# Fitting a minibinder to a PAS domain

An arginine on one of the target's strands offers a binder both a positive charge and backbone hydrogen bonds, next to a patch of leucines and a proline. The target is a PAS domain-containing protein from Dongia, and the binder has 87 residues. All structures and outcomes here are computed, not measured.

Target: MIEVTPPGDPDWLVQMPADVQALYRYWDARRGARRMPARSDLDPAEMKPYLAGLMLIDVVPDERLYVYRLVGTREVALRGMDPTGRPVEGNTIHPDSSHALRNYDQVVLSQAPWYDNTPFLAADQRIMSLEAIFLPLSTNGEDVDKILVYAAYQSVDPMPDVSLSW

Starting binder: MSERRAVVIAYDDEPLVQVRLDGGEVAGLFEFDEPPAELSDEELADLVREALAELGIEASSIRVVLLGDDEPYSPSDAEDSPPIEPR

Predicted structure:
């Protein structure tokens, strides 16, 4: 049995960066009464402020499972390379690909939004908090065929007063 | 003298167009008035060249890769596409 579609905002949403909250509310509005919107229900003009931090992931029916379809400029810069067309496995910003793949697996299995704020060591040796939301998309309403990902990222301040989830 | 080579990646049903510069650096995600599937490669290249020029980037060549909705992009697709020169 698939978990019941929530009627309102997830409990974790109010603690998230403002841009993550805004994108979740846009996705939620576009799905209406359905469990998930299709990619075609989302208008890029309405997501323009977020495009640099956006990725669109294909869910494919082969061993790759998840393939980068569209990758925003901030996501490329943080990686130091453009992962478009490559599998997510082995090409994630988090050095442990299996952690990132569990996020995609959870979104596909639940057919509901997923959020990850796990700290990680970026390629430039800064400690970052991911602050990423994973939003499932479905053309047929039964299978997740794409995942919209937005990462707000927060660098961990070395000052002792910074309180971030690790 | 920001002369760059650009690759335009577009999909039939995707209004967002990805533009990559020399060696895979991404210039951005763009949306134009007409979907990529309704444009010739030359028309899309003209729009991208104009958009890059507004960012201060002059593309010396543009390669256009237009894929079907179910076709994943491969880096070799760009190498196989002929460059489109400015008019």

Each candidate makes replacements in the reference, the best binder so far, and is compared with it.

## The leucine patch and its rim

Binder Leu16 rests on target Pro44, Leu51 and Leu70, while binder Asp69 forms a salt bridge and a backbone hydrogen bond with target Arg69. If we change leucine 16 to glutamate and aspartate 69 to tryptophan, does predicted binding suffer?

Prediction: Yes, it suffers, and no reliable pose emerges. A charge on that greasy patch is probably costly, though either replacement could be responsible.

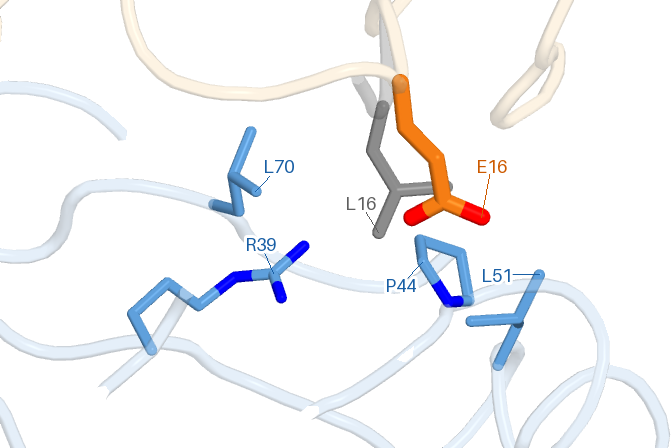
Leucine 16 to glutamate, overlaid on the earlier pose near target Pro44, Leu51 and Leu70, with the old side chain gray, the new one orange and target residues blue. Only one of the repeated predictions is pictured each time, with dashes for its possible hydrogen bonds; the text counts only contacts that most of the models share.

Binder Tyr11 lies against target Arg69 and hydrogen-bonds to its backbone; binder Leu29 grazes target Leu51, Leu70, Val71 and Gly72. Does changing tyrosine 11 to methionine and leucine 29 to aspartate reduce predicted binding?

Prediction: Yes, sharply, with no trustworthy pose. Losing the ring and putting a charge beside leucines are both plausible causes.

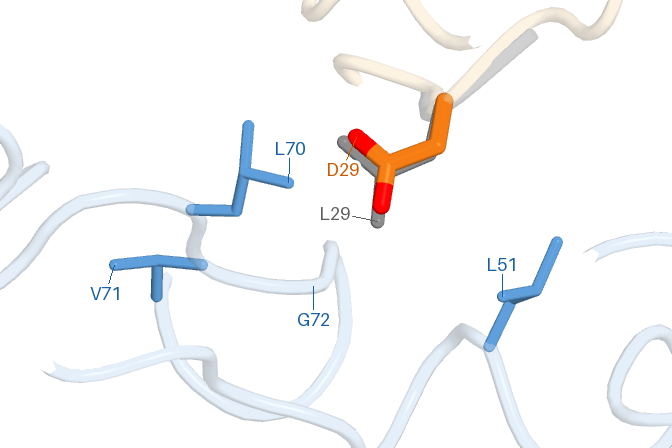
Leucine 29 to aspartate, overlaid on the earlier pose near target Leu51, Leu70, Val71 and Gly72.

Binder Gln18 hydrogen-bonds to target Asp82, Thr84 and the Val71 backbone; binder Glu31 touches target Pro44, near the like-charged Asp43. Can you tell whether glutamine 18 to isoleucine with glutamate 31 to tryptophan makes a weaker predicted binder?

Prediction: Yes, a weaker one, whose placement is uncertain. Isoleucine has no side-chain hydrogen bonds to offer, which may matter, but tryptophan's part is unknown.

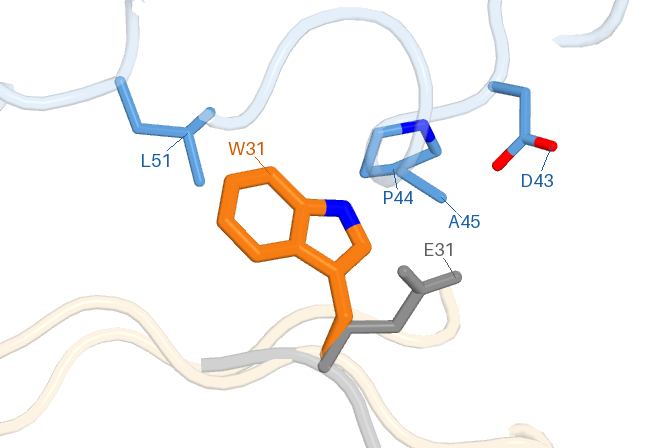
Glutamate 31 to tryptophan, overlaid on the earlier pose near target Asp43, Pro44 and Ala45.

## Around target Arg64

Binder Pro72, in a loop, only brushes target Arg64. If we change proline 72 to tyrosine, does predicted binding suffer?

Prediction: No, it improves greatly, and this becomes the reference. The tyrosine lies on target Asp58, Val60 and Val67 and hydrogen-bonds to Asp58. A ring with a polar tip seems well suited to this mixed surface. Meanwhile, binder Asp13 takes over from binder Asp69 in the salt bridge to target Arg69.

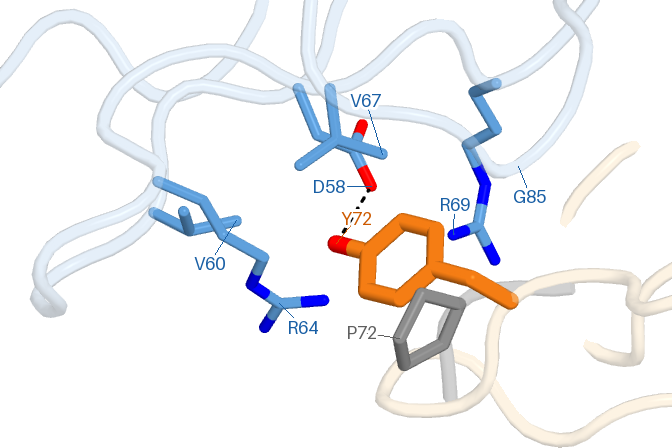
Proline 72 to tyrosine, with target Asp58, Val60, Arg64 and Val67.

## Target Arg39 and Arg69

Binder Glu14 forms a salt bridge with target Arg39 and leans on Leu70, while binder Leu16 sits on the leucine patch. Does changing glutamate 14 to histidine and leucine 16 to arginine reduce predicted binding?

Prediction: Yes, severely, and the pose is unresolved. The pair removes an acid and puts a charge on a nonpolar surface; either could hurt.

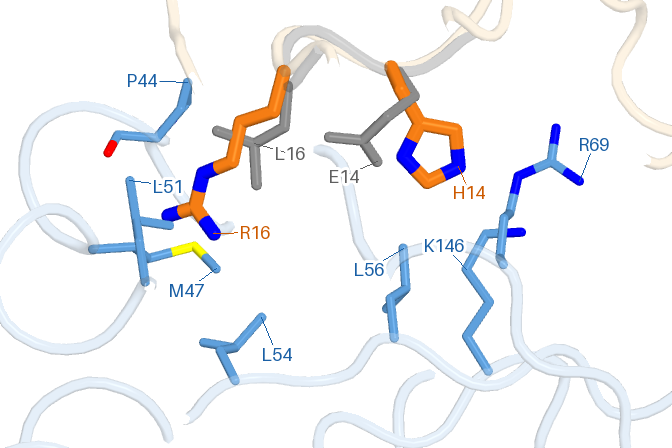
Glutamate 14 to histidine and leucine 16 to arginine, overlaid on the earlier pose near target Pro44, Leu51 and Leu56.

Binder Tyr11 now touches target Leu70 as well as Arg69, which also pairs with binder Asp13. Would you expect a weaker binder from tyrosine 11 to tryptophan with aspartate 13 to glutamate?

Prediction: Yes, much weaker, with no dependable pose. Both replacements keep the chemical class but add size, so the fit here may be tight.

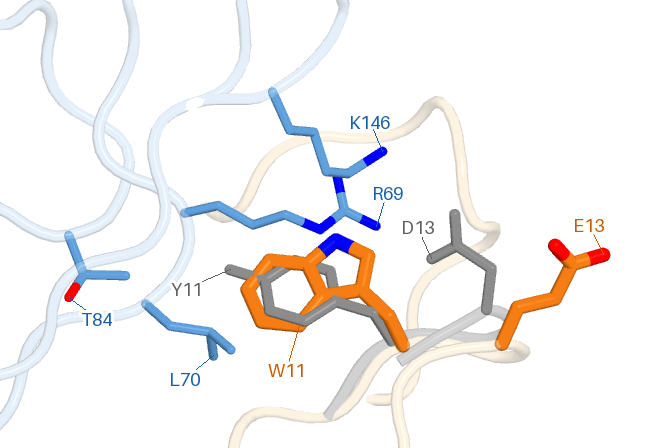
Tyrosine 11 to tryptophan and aspartate 13 to glutamate, with target Arg69, Leu70 and Thr84.

Binder Tyr11 hydrogen-bonds to the target's Arg69 backbone, and binder Arg20 lies against target Asp82 in a salt bridge. If we change tyrosine 11 to phenylalanine and arginine 20 to lysine, does predicted binding suffer?

Prediction: Yes, heavily. Phenylalanine still touches Arg69 but loses the hydrogen bond and the Leu70 contact; lysine keeps the salt bridge without the packing. The missing hydroxyl may matter, though its effect is not isolated.

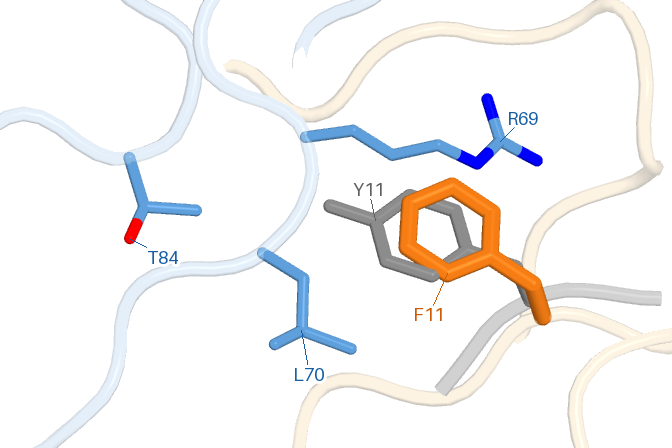
Tyrosine 11 to phenylalanine, with target Arg69, Leu70 and Thr84.

## The helix at target Pro44

Binder Glu31 touches target Pro44 and now pairs with Lys48; binder Gly68 just reaches target Arg69. Does changing glutamate 31 to phenylalanine and glycine 68 to lysine reduce predicted binding?

Prediction: No, it increases it greatly, and both replacements enter the reference. Phenylalanine spreads across target Pro44, Ala45, Lys48 and Leu51, while the new lysine scarcely meets Arg69. Nonpolar coverage may outweigh the lost salt bridge, although contacts also shift elsewhere.

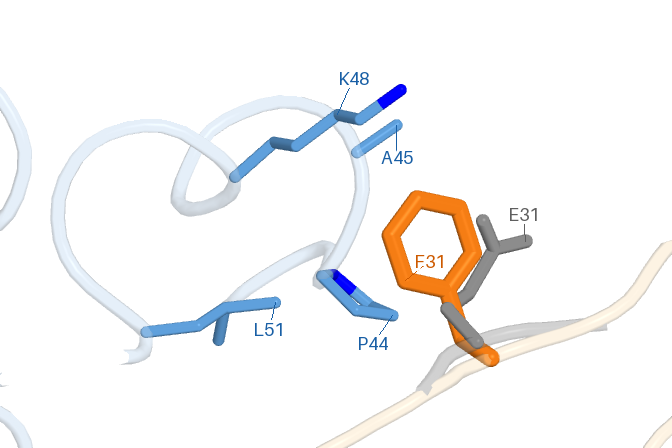
Glutamate 31 to phenylalanine, with target Pro44, Ala45, Lys48 and Leu51.

With binder Phe31 covering that surface, can you tell whether phenylalanine 31 to methionine makes a weaker predicted binder?

Prediction: Yes, far weaker. Methionine keeps target Pro44 and Ala45 but loses Lys48 and Leu51. This lone replacement suggests that the ring's shape matters beyond its greasiness.

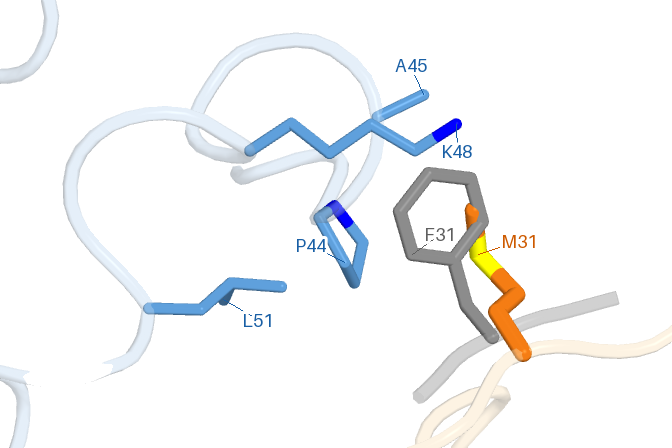
Phenylalanine 31 to methionine, with target Pro44, Ala45, Lys48 and Leu51.

## From target Leu70 to Asp82

Binder Val26 touches target Thr73, Val76 and Asp82, with a backbone hydrogen bond to Thr73; binder Leu29 now rests on target Val71 and Gly72. If we change valine 26 to serine and leucine 29 to methionine, does predicted binding suffer?

Prediction: No, it improves, and both are carried forward. Serine keeps the packing on Thr73 and Val76, while methionine reaches target Leu51 and Leu70, perhaps through its flexibility. Binder Gln18 and Arg20 also gain hydrogen bonds to the target's backbone, though Gln18 releases Asp82 and Thr84. Neither replacement can claim the credit alone.

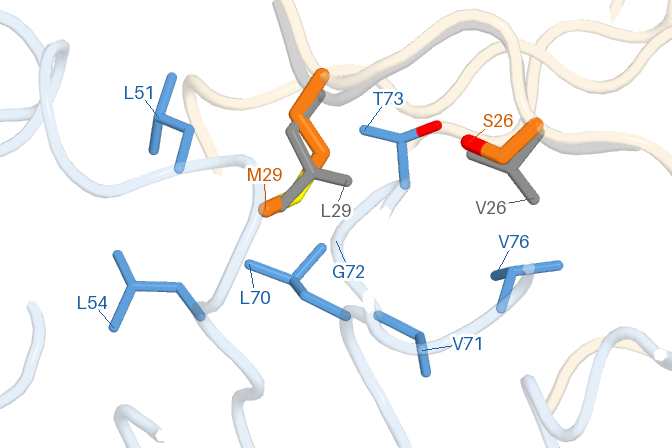
Valine 26 to serine and leucine 29 to methionine, with target Leu51, Leu70, Thr73 and Val76.

Binder Glu14 still pairs with target Arg39, and binder Lys68 has no stable contact. Does changing glutamate 14 to methionine and lysine 68 to arginine reduce predicted binding?

Prediction: Yes, greatly. Methionine touches target Arg39, Pro44, Leu56 and Leu70, and binder Arg68 makes a backbone hydrogen bond to target Arg69. But binder Asp13 leaves Arg69 for Arg39, and binder Leu16 slips off target Leu51. Extra packing apparently cannot make up for the disturbance.

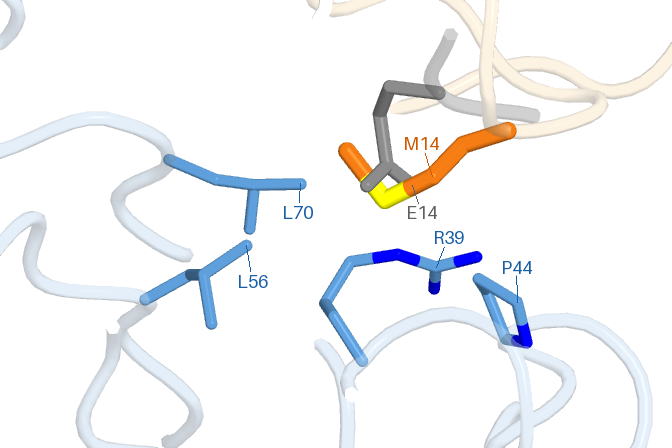
Glutamate 14 to methionine, with target Arg39, Pro44, Leu56 and Leu70.

Binder Arg20 now hydrogen-bonds to target Thr84 and the Val71 backbone, besides pairing with Asp82. Would you expect a weaker binder from arginine 20 to lysine alone?

Prediction: Yes, weaker. Lysine merely rests against Asp82. Arginine's broad tip can serve several partners at once, which likely explains why equal charge is not enough.

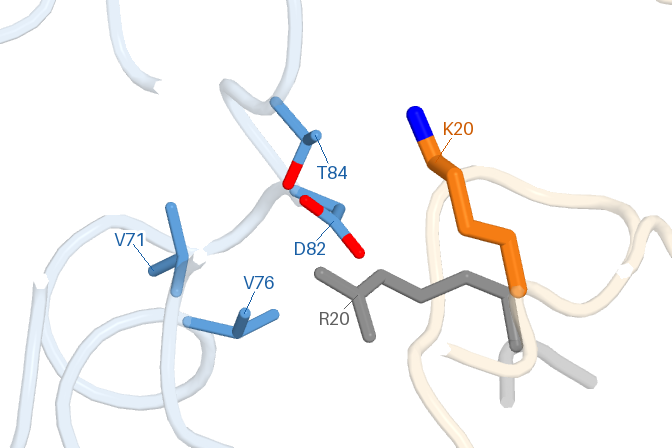
Arginine 20 to lysine, with target Val71, Asp82 and Thr84.

## The loops facing the target's arginines

Binder Glu14 holds target Arg39 and touches Leu70. If we change only glutamate 14 to serine, does predicted binding suffer?

Prediction: Yes, badly. Serine just skims target Pro44. Binder Asp13 again moves to Arg39, binder Leu16 loses Leu51, and binder Tyr11 loses its hydrogen bond to Arg69. The glutamate seems to keep its whole loop in place.

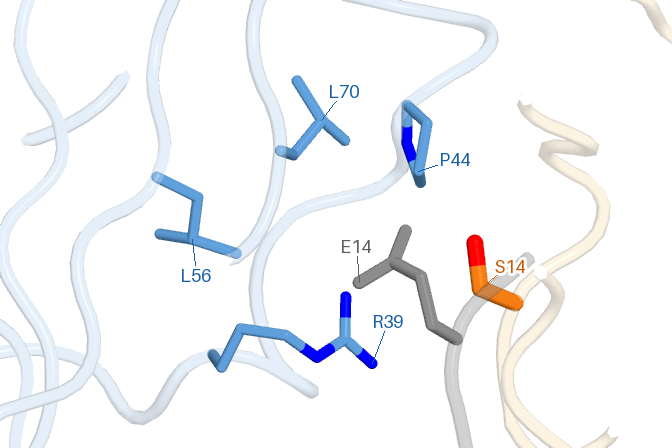
Glutamate 14 to serine, with target Arg39, Pro44, Leu56 and Leu70.

Binder Asp69 now holds target Arg69 only through its own backbone. Does changing aspartate 69 to lysine reduce predicted binding?

Prediction: No, binding holds, and the reference stays. The backbone hydrogen bond survives, presumably making the side chain's charge unimportant.

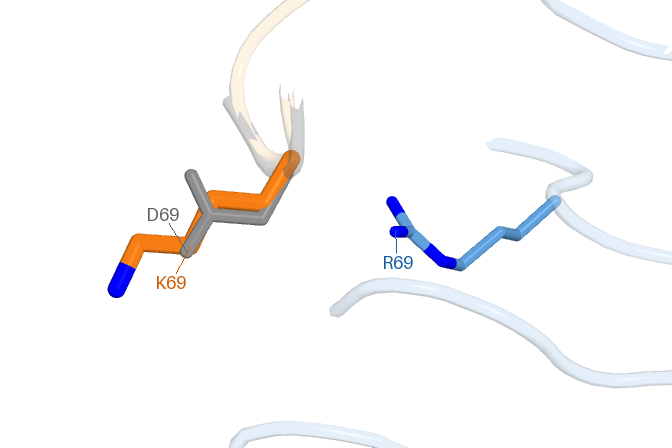
Aspartate 69 to lysine, with target Arg69.

Binder Leu16 and Met29 share target Leu51 and Leu70. Can you tell whether leucine 16 to lysine with methionine 29 to phenylalanine makes a weaker predicted binder?

Prediction: Yes, much weaker, without a convincing pose. Charge at binder position 16 is again suspect, though always tested alongside another replacement, and the new ring might crowd the patch.

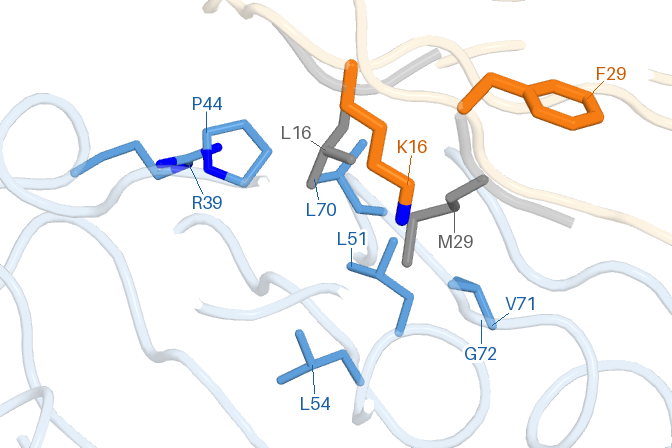
Leucine 16 to lysine and methionine 29 to phenylalanine, overlaid on the earlier pose near target Pro44, Leu51 and Leu70.

Binder Asp69 still offers its backbone to target Arg69. If we change aspartate 69 to glutamate, does predicted binding suffer?

Prediction: No, it stays about level, so the reference is unchanged. The same hydrogen bond persists, again suggesting that the backbone does the work.

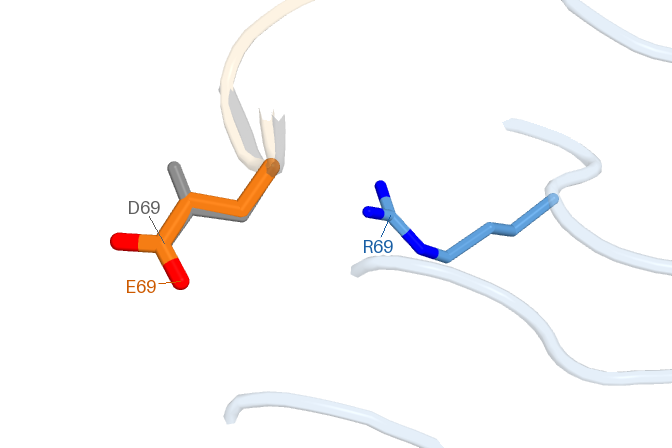
Aspartate 69 to glutamate, with target Arg69.

## What the target wants

The best design carries Ser26, Met29, Phe31, Lys68 and Tyr72. It is predicted to bind far better than the start, with a confidently modelled interface.

Final binder: MSERRAVVIAYDDEPLVQVRLDGGESAGMFFFDEPPAELSDEELADLVREALAELGIEASSIRVVLLKDDEYYSPSDAEDSPPIEPR

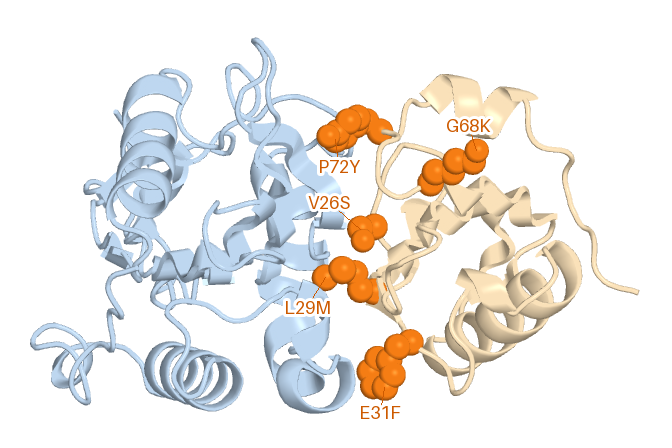
The final complex, with the target pale blue, the binder pale orange and the replaced side chains as orange spheres.

The predictions favor nonpolar cover for target Pro44, Leu51 and Leu70, supplied by binder Leu16 and Met29. They favor rings on the flanks: binder Phe31 against the Pro44 helix, and binder Tyr72 over target Asp58, Val60, Arg64 and Val67.

Among polar contacts, they favor binder Glu14 for target Arg39 and binder Arg20 for target Asp82. With evidence only from paired replacements, they also favor keeping binder Tyr11, Asp13 and Gln18 along the target's Arg69 strand. Binder position 69 accepts either charge.

They argue against charge on the leucine patch, against removing the acid at binder position 14, and against assuming that a similar side chain will preserve a residue's hydrogen bonds.